The target was the lipoprotein LppU from Mycobacteroides.

Target sequence: MSKAECGAPDDNYIVVQQTRNRDECVADVDYKFWSTTADGHEYAVCMDYHWIRDTCLSITKRDSHRVSCDDASQPGREKPVRLVVDTTSLSRCPDGGFAHPVRKFSVCTQTQK

Starting minibinder sequence: MKKYLILLIFEVKDGDEITYVASLFEFNKKLSRKEAEKFGEKRAKKLRKYYNVTRVQVLQKSDLNDN

Structure prediction before any mutation:
């Protein structure tokens, strides 16, 4: 993965699927987008948060974006701690995280202060 | 004027494998569609220096999620 240096984009998602219909997205993706073309055809992009070791995402109800873990001015800063496979829940994530019960993995995170 | 977001999708290669990464950017303020498109093109131009950009799309916020 390219570094988030000069000219780097905000790289807040990984694309899991690009589909014709949003209903084709696996149910546990972290985010999905859909749009309708002028001729009435739907297009959908199914996405997970792009967790990168030693970096943070600011995740709120409104948006998400890559931030410094130390930037106290940013709300909802989550740092990835560990990937847990073969689980449907956050029971192995003491500080919370993001469960994926269909694909059976969870990303444990730690909320920064 | 409306709230807009920009979706960019680009390829990141690791050996023979390609990962598709998305950048979803939301403006802090309401804009015209033309203004949002201009910023999207500017961001895409910078991104193309390093990556193959496969999608550039300007979105009204109401189009993003109905779950």
């Amino acid at each position: 993965m390219s570094k988030a240096e000069c000219g780097a984009p905000d790289d807040n998602y990984i694309v899991v699927q690009q589909t014709r219909n949003r209903d084709e997205c696996v149910a546990d993706v972290d985010y999905k987008f859909w749009s309708t073309t002028a001729d009435g055809h739907e297009y959908a992009v199914c996405m997970d948060y792009h967790w990168i070791r030693d970096t943070c995402l600011s995740i709120t109800k409104r948006d998400s974006h890559r931030v410094s873990c130390d930037d106290a001015s940013q709300p909802g800063r989550e740092k990835p701690v560990r990937l847990v496979v073969d689980t449907t829940s956050l029971s192995r994530c003491p500080d919370g995280g993001f469960a994926h019960p269909v694909r059976k993995f969870s990303v444990c995170t730690q909320t920064q202060k | 004027m409306k709230k807009y977001l920009i979706l960019l999708i680009f390829e990141v290669k690791d050996g023979d494998e390609i990962t598709y990464v998305a950048s979803l950017f939301e403006f802090n303020k309401k804009l015209s569609r033309k203004e949002a498109e201009k910023f999207g093109e500017k961001r895409a131009k910078k991104l193309r220096k390093y990556y193959n950009v496969t999608r550039v799309q300007v979105l009204q916020k109401s189009d993003l999620n109905d779950n």

All structures and binding outcomes described here were computed, not measured.

## Design 1: A22P

A22P was predicted to impair binding relative to the starting sequence, which remained the template. A22, in the binder's second strand, had formed backbone hydrogen bonds with target N12 and Y13 and packed against Y13. The variant could not be placed reliably. Proline lacks an amide hydrogen, so it probably disrupted this strand pairing.

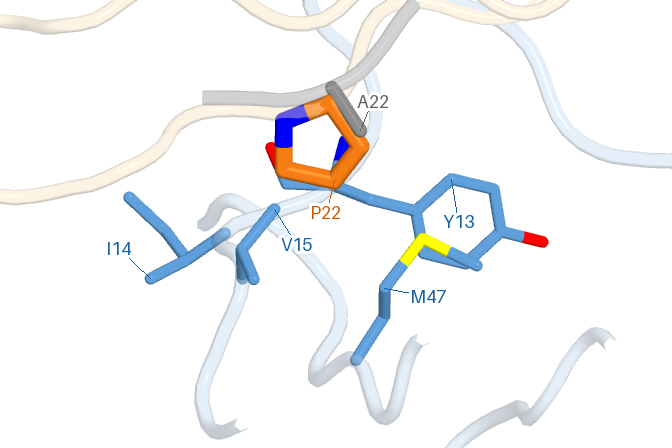
A22P overlaid on the template's pose, with the old side chain gray, the new one orange, and target Y13, I14, V15 and M47 blue. Dashes in these pictures mark polar contacts in a single prediction; some don't hold up in repeat predictions, and the text doesn't count them.

## Design 2: Y20Q+A22P+N65Q

Y20Q+A22P+N65Q was a poorer predicted binder, and its position on the target was uncertain. In the template, binder Y20 had paired its backbone with target V15 and packed against it, while loop residue N65 lay against target W34. Proline had already been unfavorable alone, so the effects of the glutamines remained unknown.

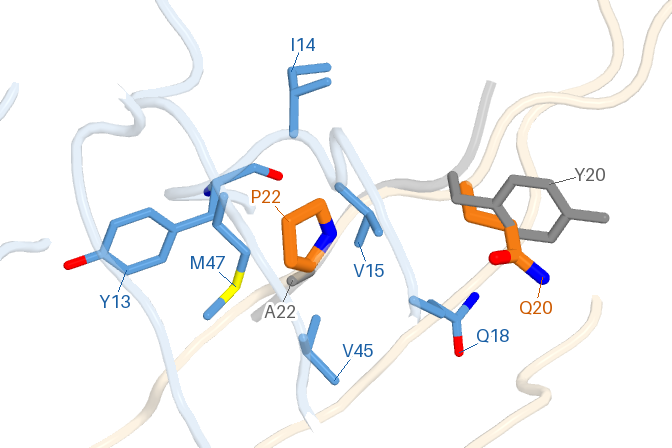
A22P and Y20Q overlaid on the template's pose, near target Y13, I14, V15 and Q18.

## Design 3: F10K

F10K was predicted to be strongly beneficial and became the template. In the binder's first strand, F10 had rested against target P9, whereas K10 formed a salt bridge with target D11. The binder shifted, and its S23 gained packing against target P9 and hydrogen bonds to the backbone and side chain of D11. The gain may have reflected both the charge pairing and a closer fit to this acidic loop.

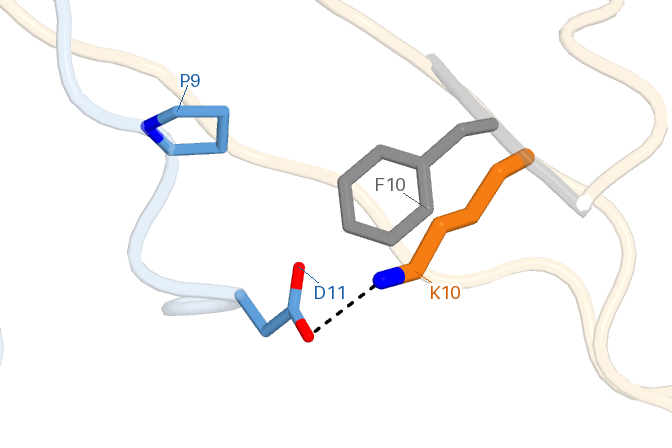
F10K beside target P9 and D11.

## Design 4: V21A+R43S+N65D

V21A+R43S+N65D was predicted to be deleterious. Binder A21 still reached target D11 but lost valine's contact with H50. In the binder's helix, S43 only grazed target P9, where R43 had hydrogen-bonded to the backbone of target G7. Binder D65 no longer held target W34. Each substitution removed a contact, so none could be singled out.

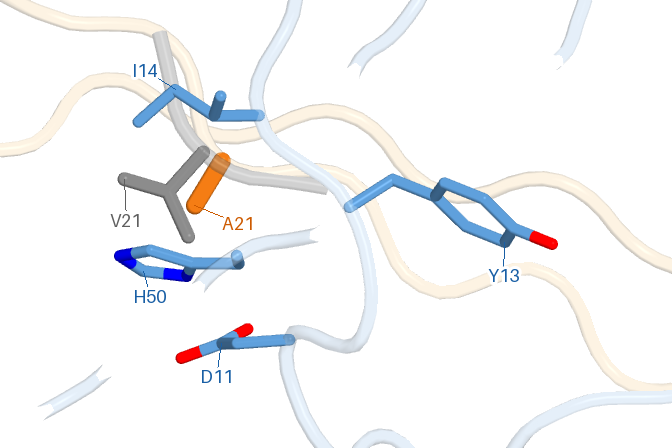
V21A among target D11, Y13, I14 and H50.

## Design 5: K10Y+V21I+A22G

K10Y+V21I+A22G gave a much poorer predicted binder. The pose moved, and none of the substituted residues kept a stable target contact. The salt bridge to target D11, the backbone pairing with N12 and Y13, and binder S23's bonds to D11 all disappeared. Glycine's flexibility may have loosened the strand, but its effect was not isolated.

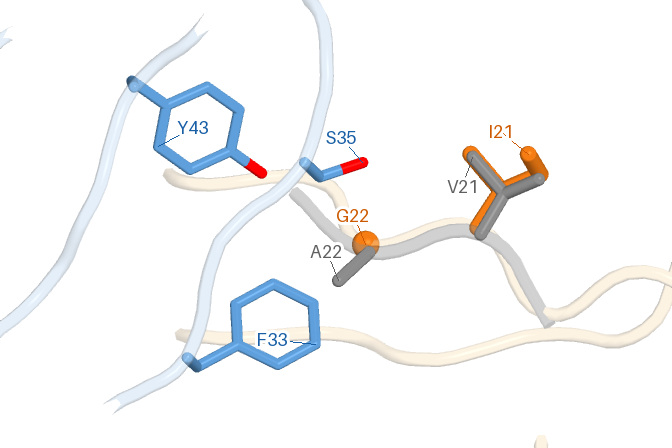
A22G and V21I, with the old binder overlaid on the new pose, near target F33, S35 and Y43.

## Design 6: L24K

L24K was predicted to impair binding severely. Binder L24, in the second strand, had packed against target Y13 and Y31, with its backbone hydrogen-bonded to N12. No dependable binding mode emerged with lysine. This aromatic patch probably suited a hydrophobic side chain better than a charge that is costly to bury.

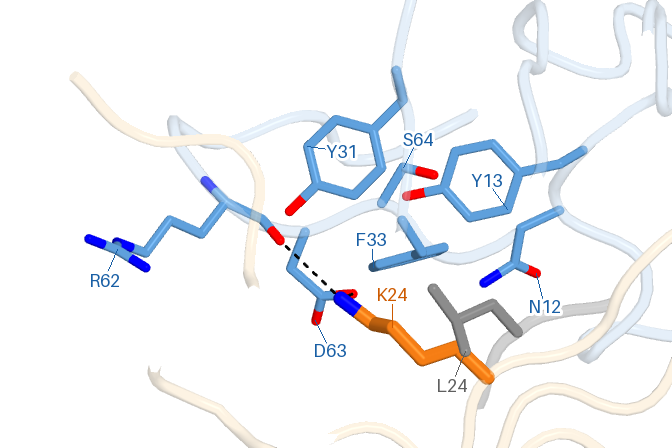
L24K with target N12, Y13, Y31, F33 and D63.

## Design 7: R43K+K61H

R43K+K61H was predicted to be strongly deleterious. Binder K43 lost arginine's hydrogen bond to the backbone of target G7, while loop position 61 only brushed target R62 before and after. Arginine's longer reach and branched donor group may have mattered, although the substitutions were not tested separately.

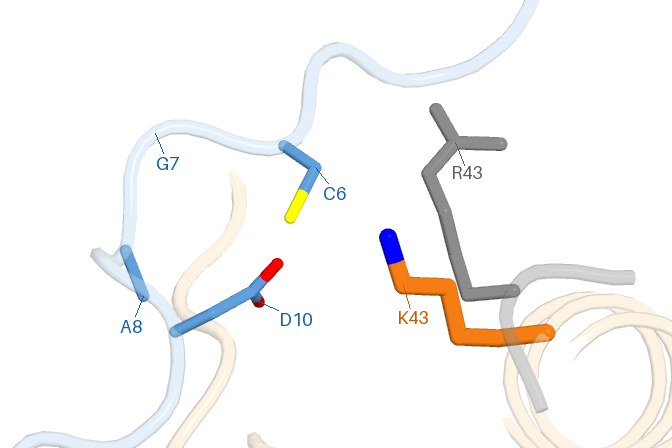
R43K near target C6, G7, A8 and D10.

## Design 8: F25Y

F25Y made a poorer predicted binder. In the binder's second strand, F25 had packed against target G7 and P9, whereas Y25 packed against and hydrogen-bonded to D10. Binder R43 gained a salt bridge with target D10, but binder S23 and L64 lost their packing against target P9 and F33, respectively. The new polar contacts apparently did not repay the lost packing.

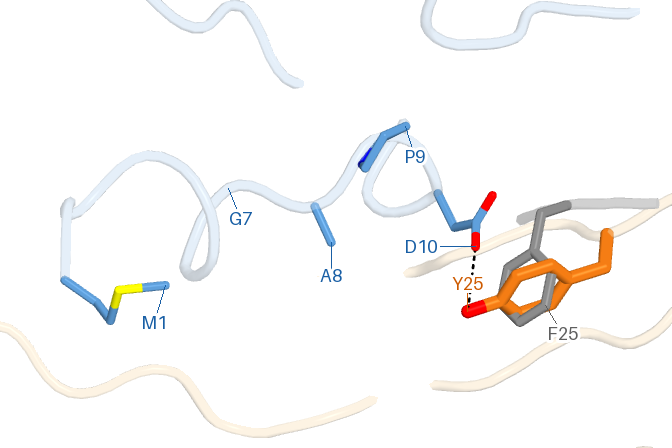
F25Y alongside target G7, A8, P9 and D10.

## Design 9: L8V

L8V was predicted to impair binding greatly. L8, in the binder's first strand, had touched target P9, but valine made no lasting target contact. Although also hydrophobic, it was probably too short to reach the proline ring.

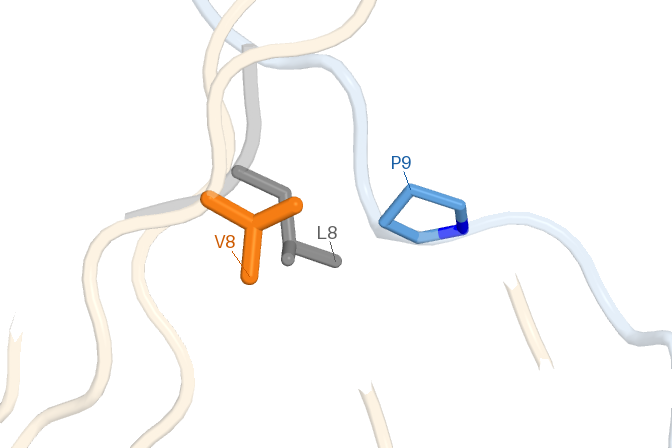
L8V and target P9.

## Design 10: E26Y+L47I

The predicted effect of E26Y+L47I was deleterious. Binder Y26 formed a backbone hydrogen bond with target G7, which E26 had only skimmed. Helix position 47 stayed in marginal contact with target P9. These contacts did not explain the decline.

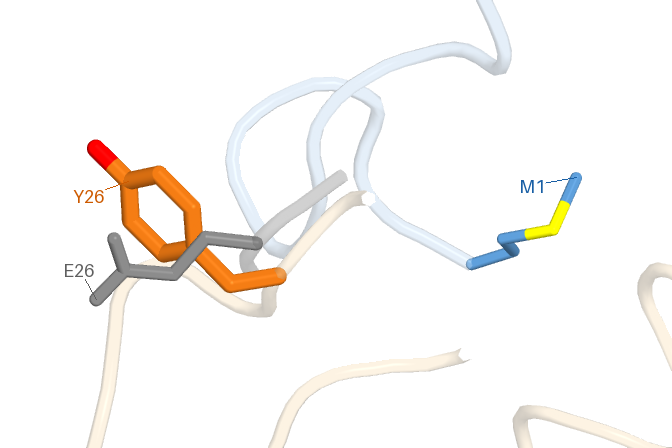
E26Y near target M1.

## Design 11: S23N

S23N was predicted to impair binding. Binder S23 had packed against target P9 and hydrogen-bonded to the backbones of D10 and D11 and to the D11 side chain. Asparagine merely leaned on D10, and binder T19 and F25 lost contact with target I14 and G7, respectively. Serine's small hydroxyl seemed to fit this loop better than a larger amide.

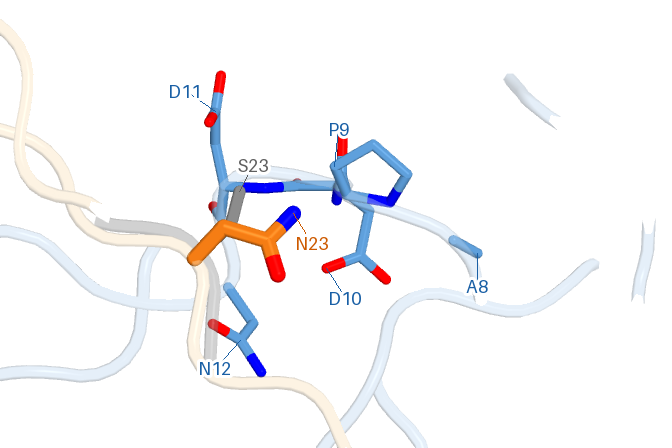
S23N beside target P9, D10, D11 and N12.

## Design 12: Y20F+S23G+F27L

Y20F+S23G+F27L was a far poorer predicted binder, with no reliable placement on the target. In the template's second strand, Y20 had paired with target V15, S23 had bonded to target D10 and D11, and F27 had covered target C6 and G7. Losing the serine hydroxyl was a plausible cause given S23N, but either aromatic substitution could have contributed.

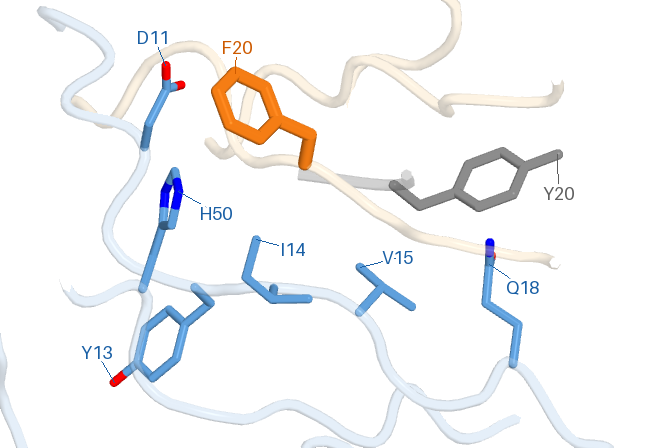
Y20F overlaid on the template's pose, near target Y13, I14, V15 and Q18.

## Design 13: V21I+Q60L+K61Q

V21I+Q60L+K61Q was predicted to improve binding greatly, and these substitutions joined F10K in the template. Binder I21 packed against target D11 and H50, as valine had. Position 60, in the third strand, still lacked a stable target contact, and Q61 still only brushed target R62. Elsewhere, binder E26 gained a backbone hydrogen bond with target G7, while binder T19 lost target I14. These small changes did not readily explain so large a gain.

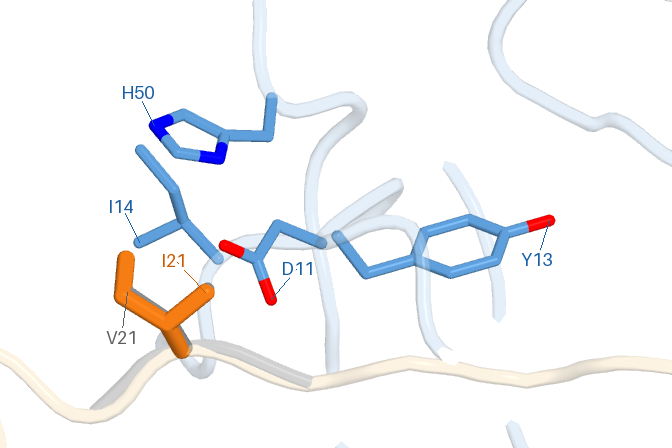
V21I among target D11, Y13, I14 and H50.

## Design 14: E17K+E41K

Against the updated template, E17K+E41K was predicted to be strongly deleterious. Neither binder position, 17 in the second strand or 41 in the helix, consistently touched the target before or after. Binder I21 gained packing against target I14, and binder L47 lost target P9. The contacts offered little explanation, though the charge reversals might have affected the fold or longer-range electrostatics.

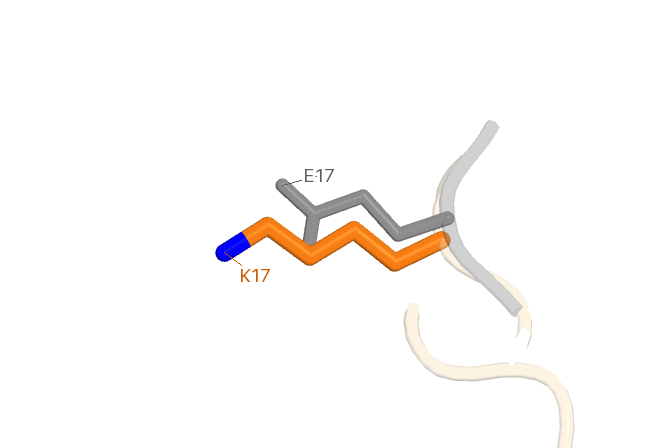
E17K, with no target residue close enough to be drawn.

## Design 15: I9F+I21V

I9F+I21V yielded a much poorer predicted binder that could not be docked with confidence. Binder I9, in the first strand, had nestled against target V15 and V45, and I21 against target D11 and H50. Earlier templates had docked with V21, so crowding by phenylalanine was the likelier reason for the lost pose, though this was not isolated.

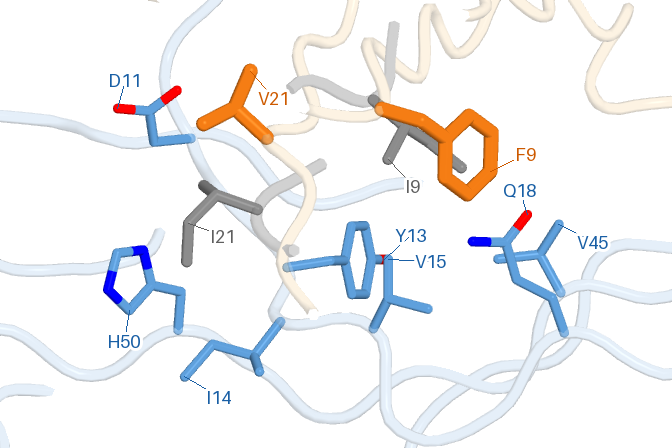
I21V and I9F overlaid on the template's pose, near target D11, V15, V45 and H50.

## Design 16: K10F+E41K

K10F+E41K was predicted to be beneficial and was kept. Binder position 10 exchanged its salt bridge with target D11 for packing against D10, rather than against P9 as at the start. K41 made no stable target contact. As the pose shifted, binder S23 gained packing against target D10 and a hydrogen bond to N12, and binder L24 reached target D63. Binder L8, I21 and A22 lost packing against target P9, H50 and Y13, respectively. The salt bridge was thus dispensable here, suggesting that the preference at position 10 depended on the surrounding sequence and pose. Neither substitution could be credited alone.

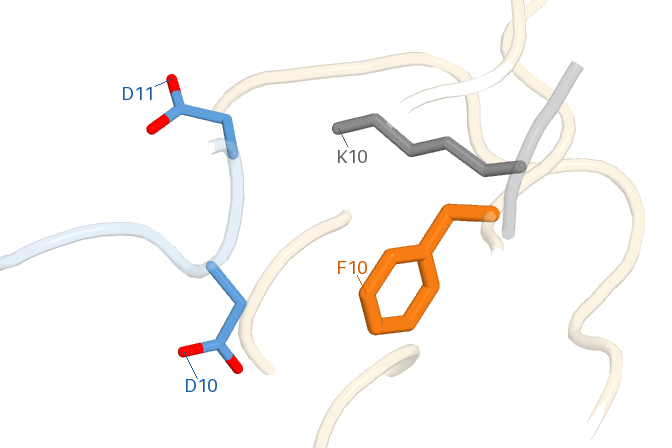
K10F beside target D10 and D11.

## What the predictions favored

Design 16 was the best overall and a far better predicted binder than the start, with a confidently modelled interface. Its net substitutions were V21I+E41K+Q60L+K61Q.

Final sequence: MKKYLILLIFEVKDGDEITYIASLFEFNKKLSRKEAEKFGKKRAKKLRKYYNVTRVQVLLQSDLNDN

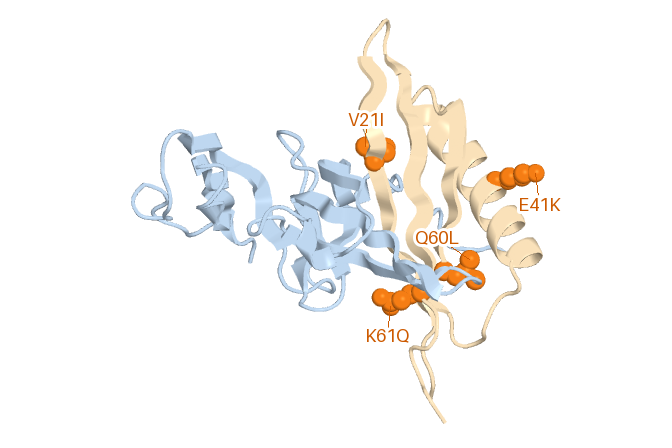
The final complex, with the target pale blue, the binder pale orange and the side chains that differ from the start as orange spheres.

The predictions favored a binder strand paired with the target's N12 to V15 strand through the backbones of binder Y20 and A22. Aliphatic side chains covered the neighboring hydrophobic surface: binder L7 on target F33, V45 and M47, I9 on target V15 and V45, L24 on target Y31 and F33, and L59 on target F33 and Y43. At the margins, binder E26 formed a salt bridge with target R62, and binder L60 and Q61 hydrogen-bonded to target S35 and W34, respectively.

The target's G7 to D11 loop was best met by a small hydroxyl at binder position 23 and by arginine at 43, which ended in a salt bridge with target D10. Binder F10, I21, F25, L47, Y50 and Y51 packed around this loop, although position 10 accepted lysine or phenylalanine depending on context.

Single substitutions in the binder argued against proline at 22, lysine at 24, valine at 8, asparagine at 23 and tyrosine at 25. Combined substitutions suggested, less firmly, avoiding glycine in the pairing strand, a bulky ring at 9 and the loss of arginine at 43.